Scientist: The target is a carrier domain-containing protein from Gammaproteobacteria, possibly just one domain of it: MDHTLLEQQLKQLLIRECDKEDDIDWQSIADDEPLFGPKSRIQMDSLDALQVSLALQQHYGVRIEGAKDGRRILNTIATIAAYIRQAQ

The starting binder is a nanobody: EVQLVESGGGVVQPGRSLRLSCAASGFILSDDVDHWVRQAPGKGLEWIGNIDTGGNKKYNPSLKSLVTISRDDSTNTLYLQMNSLRAEDTAIYYCARVSVGPGVTIYWGKGTLVTVSS

Co-folded model of the target and the binder:
Amino acid sequence: MDHTLLEQQLKQLLIRECDKEDDIDWQSIADDEPLFGPKSRIQMDSLDALQVSLALQQHYGVRIEGAKDGRRILNTIATIAAYIRQAQ
Amino acid sequence: EVQLVESGGGVVQPGRSLRLSCAASGFILSDDVDHWVRQAPGKGLEWIGNIDTGGNKKYNPSLKSLVTISRDDSTNTLYLQMNSLRAEDTAIYYCARVSVGPGVTIYWGKGTLVTVSS
């Protein structure tokens, strides 16, 4: 099984759930680029962060809450994928 | 401990109004932006609106005529007033605190179920 499939699925999910399909090609997203904050080219806002959090709960059964988990996990596609793999 | 607790959900008839409450503890609602969102059965998240530190409100344009967000700073409680409810407004309603800075902070409650049915 291709171990990078999760990262591809996450990119597609996040772009779709945040309604950014017309703005961003999911294939152009690097696994290690920041999704949030001043250095992010994607520039997800607080509503996007909430939408991502709920989508991850719905599709992967993981819940992200608090400053520590949000900052560590909701950083890049790679950090989200790592969290999902550890929870499974 | 940070906690958000939604209440006020239940079964209501179409055309009626309902006010939901969100009691916050462990932080002050007026210190940042707080949101109301909902999720209908089998559907994705729909943003309803938010209220900022100054009390300024923003709404989803598709819901703007039906909803009003308010905040009572003395009780640290967020409210969602919904009018002219329809069957498609059936959903679990959540309040949430989300901050995006150098990192992300997310708090959200367990939700309160609103069922609009005759």

Where do they meet?

Colleague: The site centers on a helical stretch of the target bearing S46, L47, L50 and L54. Binder framework residues V37, L45, W47 and W108 cover its leucines. The binder's CDR3 loop reaches target F36 and L74 and forms backbone hydrogen bonds with target G66 and R71. Numbering is sequential along each chain, not an antibody scheme. All structures and outcomes here come from computation, not experiment.

Scientist: What does the first trial, G101A with G103N in CDR3, do?

Colleague: The prediction is essentially unchanged. G101 only grazes target G37 and P38, and alanine finds no stable partner. N103 rests against target R71 more fully than glycine does, but binder V104 loses target L74. The starting design remains the running best.

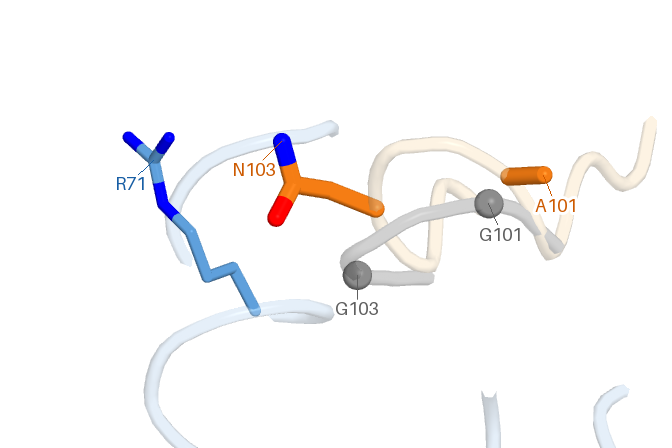
G103N and G101A near target R71, with old side chains gray, new ones orange and target residues blue. In every panel, a dashed line is a polar contact in that particular model; only those that persist from model to model count as bonds in the text.

Scientist: What about I106L, also in CDR3?

Colleague: That is a predicted gain. The side chain trades target A49 and L74 for L50 and keeps its backbone bond with target G66, while binder W108 gains a hydrogen bond to the backbone of target I64. Leucine branches farther from the backbone, which may fit these particular surroundings better. L106 is carried forward.

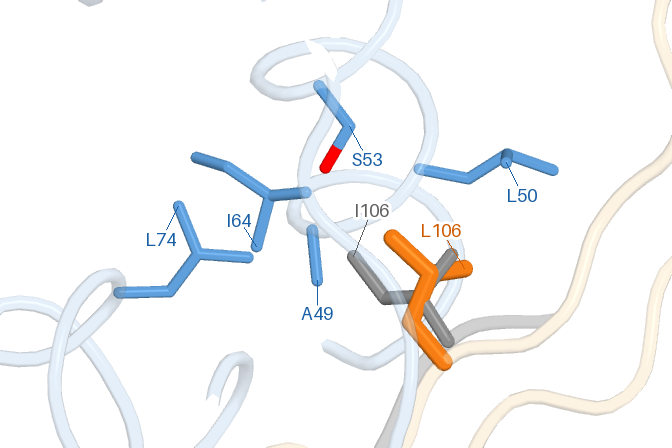
I106L among target A49, L50, I64 and L74.

Scientist: And two alanines in that loop, V98A and T105A?

Colleague: The pair is predicted to bind worse. A98 keeps target S46 and adds L50, and A105 still meets target A67. Elsewhere, binder H35 gains target L50, but V37 loses it, and W108 loses target Q57 and R63. The cost may lie in that framework packing, though neither mutation can be singled out.

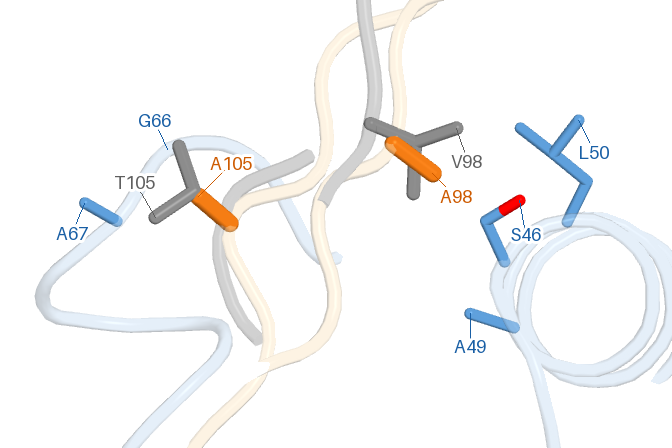
V98A and T105A with target S46, L50 and A67.

Scientist: How do the bulkier A96W and T105F fare in CDR3?

Colleague: They come out behind in the prediction. W96 reaches target L54 as well as L50, and F105 stays on target A67, but the binder shifts. Its V33 and H35 gain contacts, while L45 comes off target L50 and Q51, and L106 off L50. The added bulk may be hard to accommodate.

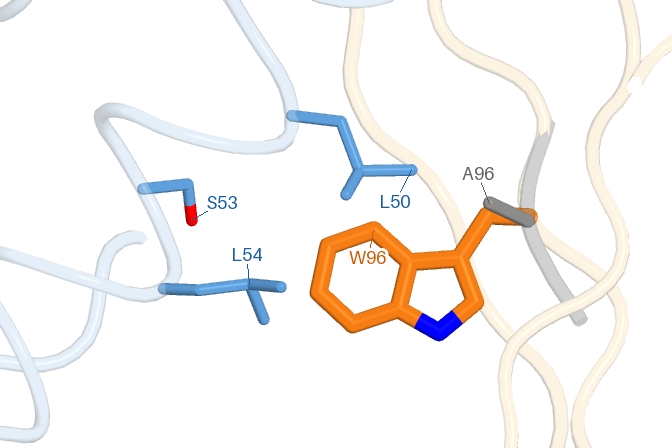
A96W beside target L50, S53 and L54.

Scientist: What happens with H35F in CDR1 and T105S in CDR3?

Colleague: This design is predicted to bind better and becomes the running best. H35 has no stable partner, whereas F35 lies against target S46, L47 and L50. S105 retains target A67. Binder V33, V37 and W47 gain packing as L45 and A96 lose some. A nonpolar ring against leucines is a plausible explanation, though this trial does not separate the mutations.

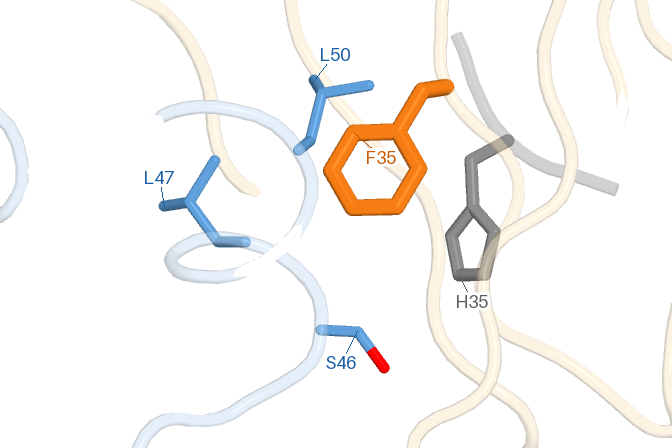
H35F facing target S46, L47 and L50.

Scientist: And N50I, in CDR2?

Colleague: It brings a predicted loss. Isoleucine, like asparagine, only brushes target L47. Meanwhile binder W47 and V98 lose target L50, and V98 loses its backbone hydrogen bond to target S46. The extra hydrophobic surface seems to unsettle its neighbors without adding packing of its own.

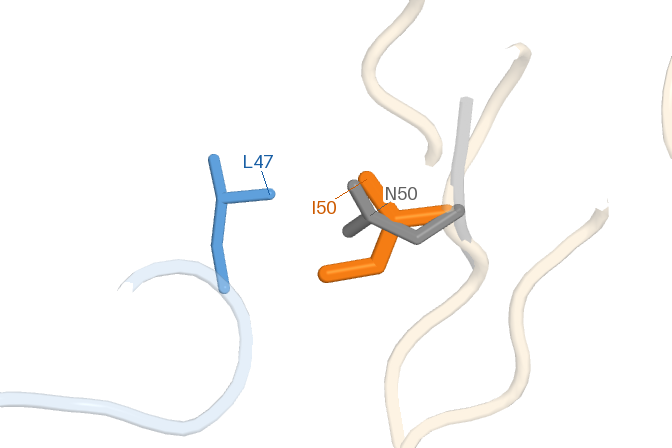
N50I near target L47.

Scientist: Does K57T, in the same loop, matter?

Colleague: The prediction stays level. Neither lysine nor threonine holds a contact with the target, which may be why removing the charge makes little difference. The running best keeps K57.

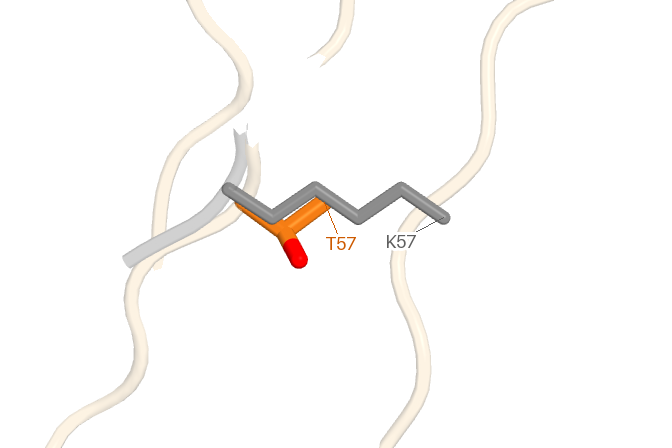
K57T, with no target residue close enough to draw.

Scientist: What about D52N, also in CDR2?

Colleague: It is predicted to bind about equally and is not kept. Neither side chain engages the target. The bond from binder V98's backbone to target S46 disappears, suggesting that it is dispensable.

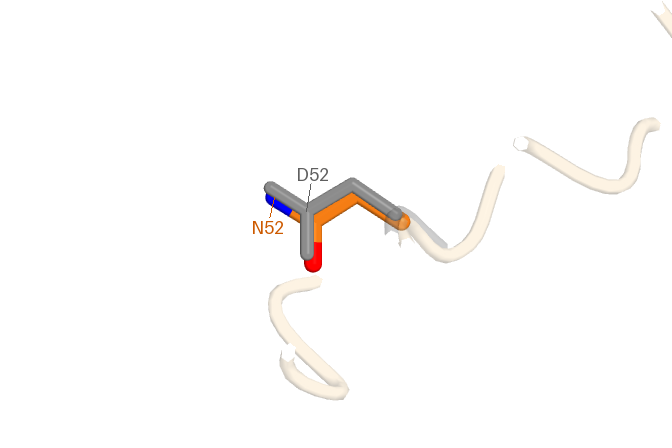
D52N, with no target residue within drawing range.

Scientist: Back in CDR3, what does V100H do?

Colleague: It causes a large predicted loss. Valine nestles against target F36 and D45, but the histidine variant cannot be placed reliably, so its contacts are unknown. A larger, more polar ring may not fit where a compact hydrophobic side chain does.

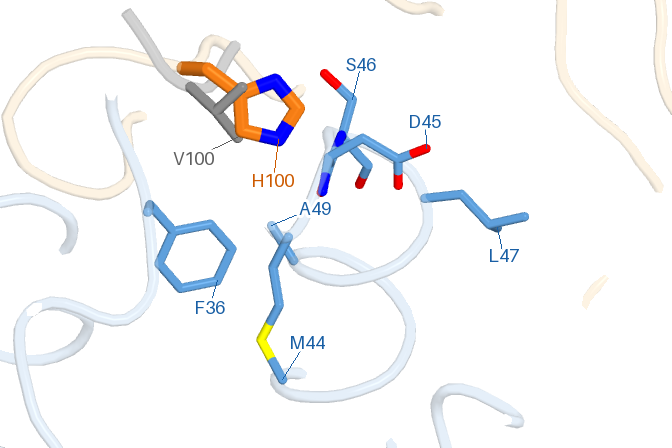
V100H laid onto the earlier design's pose, near target F36, D45 and S46.

Scientist: And V98S together with L106Y?

Colleague: They fall far behind in the prediction. In the running best, V98 touches target S46 and L50, and L106 pairs its backbone with target G66. The variant has no trustworthy arrangement on the target. Lost nonpolar packing at 98 or crowding at 106 could each be responsible.

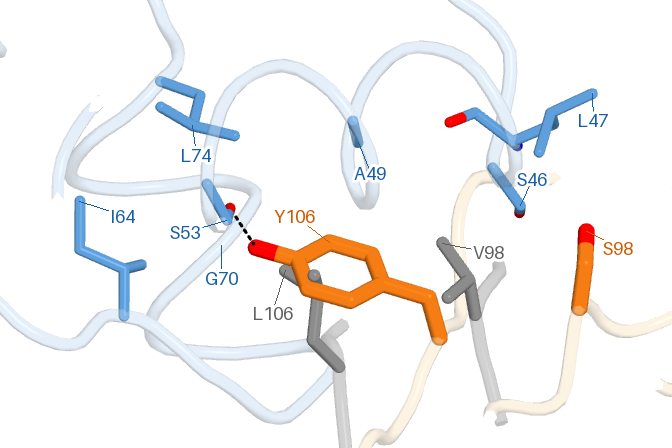
L106Y and V98S with target S46, A49, I64 and L74.

Scientist: How does Y107T, at the end of CDR3, fare?

Colleague: It is predicted to bind worse. Tyrosine lies over target G66 and hydrogen-bonds to the backbone of target A67, and threonine does neither. Binder V98 also loses its bond to target S46. Threonine has a hydroxyl too, but probably lacks the reach and flat surface this stretch of backbone favors.

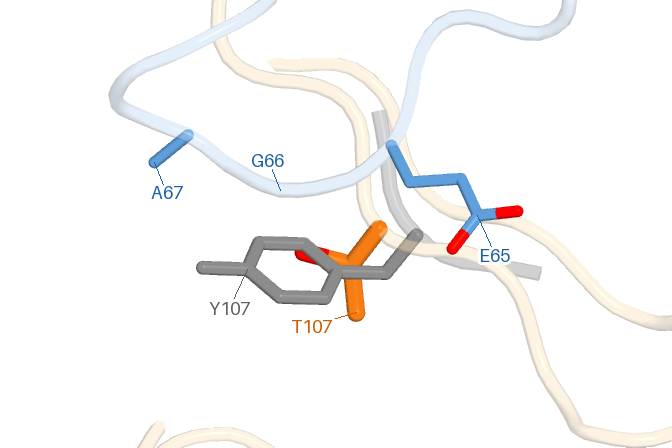
Y107T beside target E65, G66 and A67.

Scientist: What does adding a hydroxyl with F35Y do?

Colleague: The result is a predicted loss. Phenylalanine contacts target S46, L47 and L50, while tyrosine merely skims the first two. Binder V33, V37 and W47 lose packing, despite new contacts from Q39 and L45. The hydroxyl may be too polar or too bulky for this leucine patch. F35 stays.

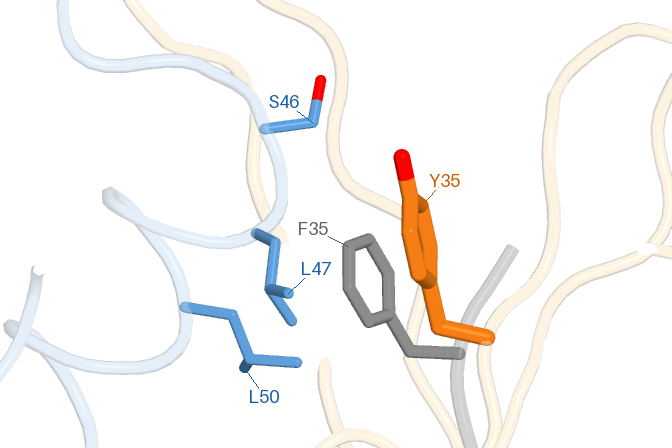
F35Y with target S46, L47 and L50.

Scientist: What about L29D in CDR1 with P102G in CDR3?

Colleague: They come out ahead in the prediction, and both join the running best. Position 29 has no lasting target contact before or after. G102 just grazes target R71, where proline has no steady partner, and binder V98 loses target L50 and its bond to S46. These contacts do not explain the gain.

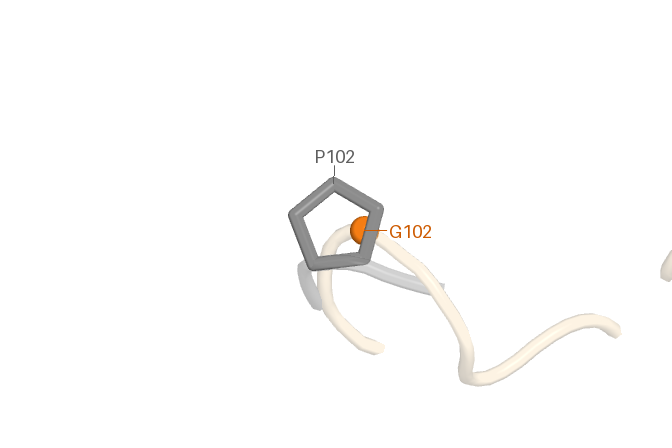
P102G, with no target residue near enough to show.

Scientist: And V98T with Y107A?

Colleague: That pair is predicted to bind much worse. T98 swaps valine's packing against target S46 for a hydrogen bond to its backbone and touches target L50. A107 gives up target G66 and A67. Binder L45 and W108 gain contacts, but F35 and V100 lose target S46, and W47 loses target L47. Removing the tyrosine probably contributes, given Y107T, but its share is unknown.

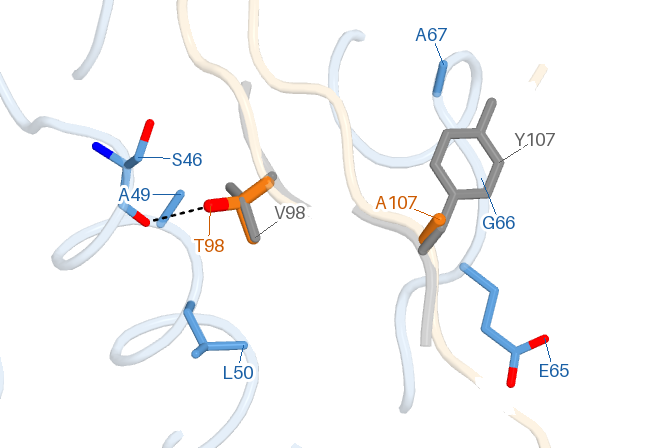
V98T and Y107A with target S46, L50, G66 and A67.

Scientist: What does V98Y do by itself?

Colleague: It gives a large predicted loss. Valine sits against target S46, while the tyrosine variant yields no dependable placement. The space beside the target helix is probably too tight for an aromatic ring.

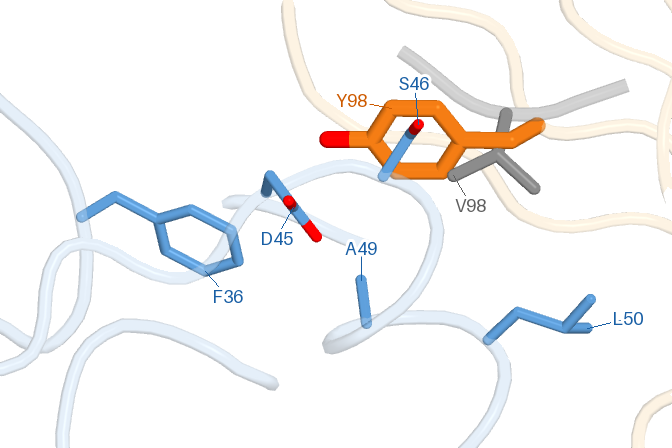
V98Y near target F36, S46, A49 and L50.

Scientist: How about F35L in CDR1 with V104D in CDR3?

Colleague: This design comes out behind in the prediction. L35 keeps only a glancing touch on target L50 from phenylalanine's patch. V104 contacts target F36, A49, G70 and L74, whereas D104 forms a salt bridge with target R71 and moves its backbone bond from R71 to K68. The binder shifts, gaining some contacts while V100 leaves target F36 and D45. The charge pair apparently cannot offset the packing lost across both positions.

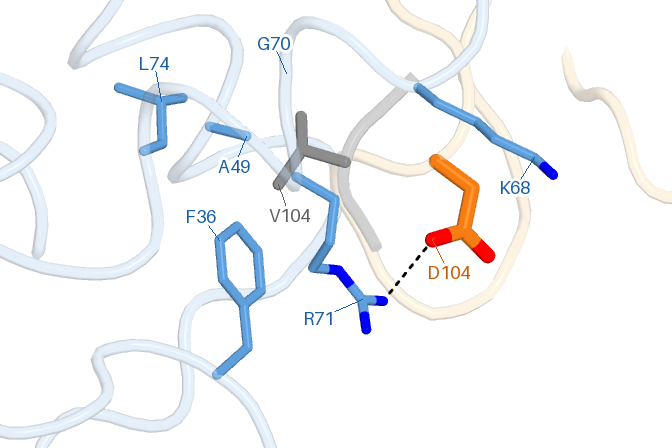
V104D among target F36, K68, R71 and L74.

Scientist: And A96I, at the base of CDR3?

Colleague: It is a predicted gain and enters the running best. Alanine hardly reaches target L50 in this background, while isoleucine packs against it. Binder L45 gains target Q57, and W108 gains hydrogen bonds with target I64 and E65, although W108 loses target L50 and V104 loses target A49. A medium-sized aliphatic side chain plausibly fills a gap without tryptophan's bulk.

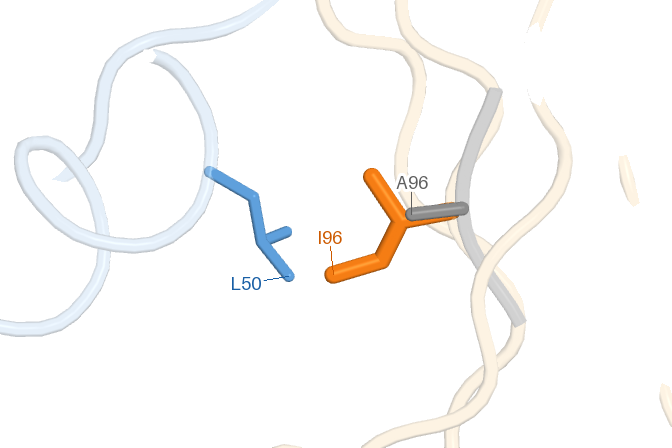
A96I next to target L50.

Scientist: What does the reversal L106I do here?

Colleague: The prediction is about even, so L106 stays. Both residues make the backbone bond with target G66, though binder W108 loses its bond to target I64. Leucine's earlier advantage seems to depend on the surrounding sequence.

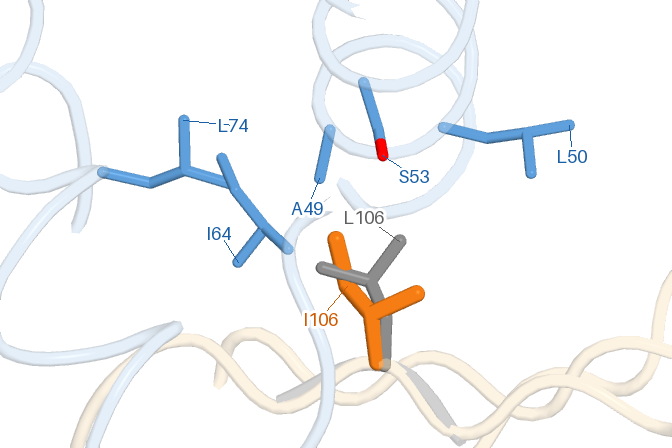
L106I among target A49, L50, I64 and L74.

Scientist: Which design is best overall?

Colleague: It carries L29D, H35F, A96I, P102G, T105S and I106L. Its interface is modelled with confidence, and it is predicted to bind far better than the start: EVQLVESGGGVVQPGRSLRLSCAASGFIDSDDVDFWVRQAPGKGLEWIGNIDTGGNKKYNPSLKSLVTISRDDSTNTLYLQMNSLRAEDTAIYYCIRVSVGGGVSLYWGKGTLVTVSS

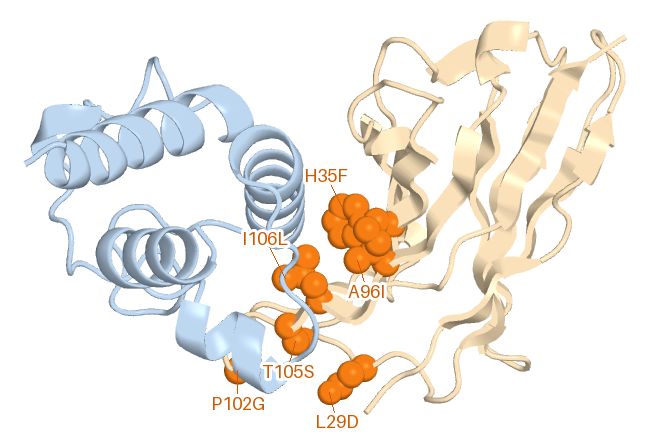
The whole final complex, with the target pale blue, the binder pale orange and side chains that differ from the start as orange spheres.

Scientist: So what does this target want from a binder?

Colleague: The predictions favor well-fitted nonpolar cover for target L47, L50 and L54. That means phenylalanine at binder position 35 and isoleucine at 96, supported by framework V37, L45, W47 and W108. In CDR3 they favor compact valines at 98 and 100, against target S46 and F36, and probably a hydrophobic residue at 104 facing target F36 and L74.

The polar contacts mostly involve backbone. Binder 104 and 106 pair with target R71 and G66, with either leucine or isoleucine serving at 106, and tyrosine at 107 reaches the backbone of target A67.

The predictions disfavor tyrosine at 35 or 98, histidine at 100, isoleucine at 50 and a small residue at 107. Tryptophan at 96, aspartate at 104, tyrosine at 106 and smaller or polar residues at 98 also look unfavorable, though each appears only alongside another mutation. D29 and G102 are favored as a pair, for reasons the contacts leave open.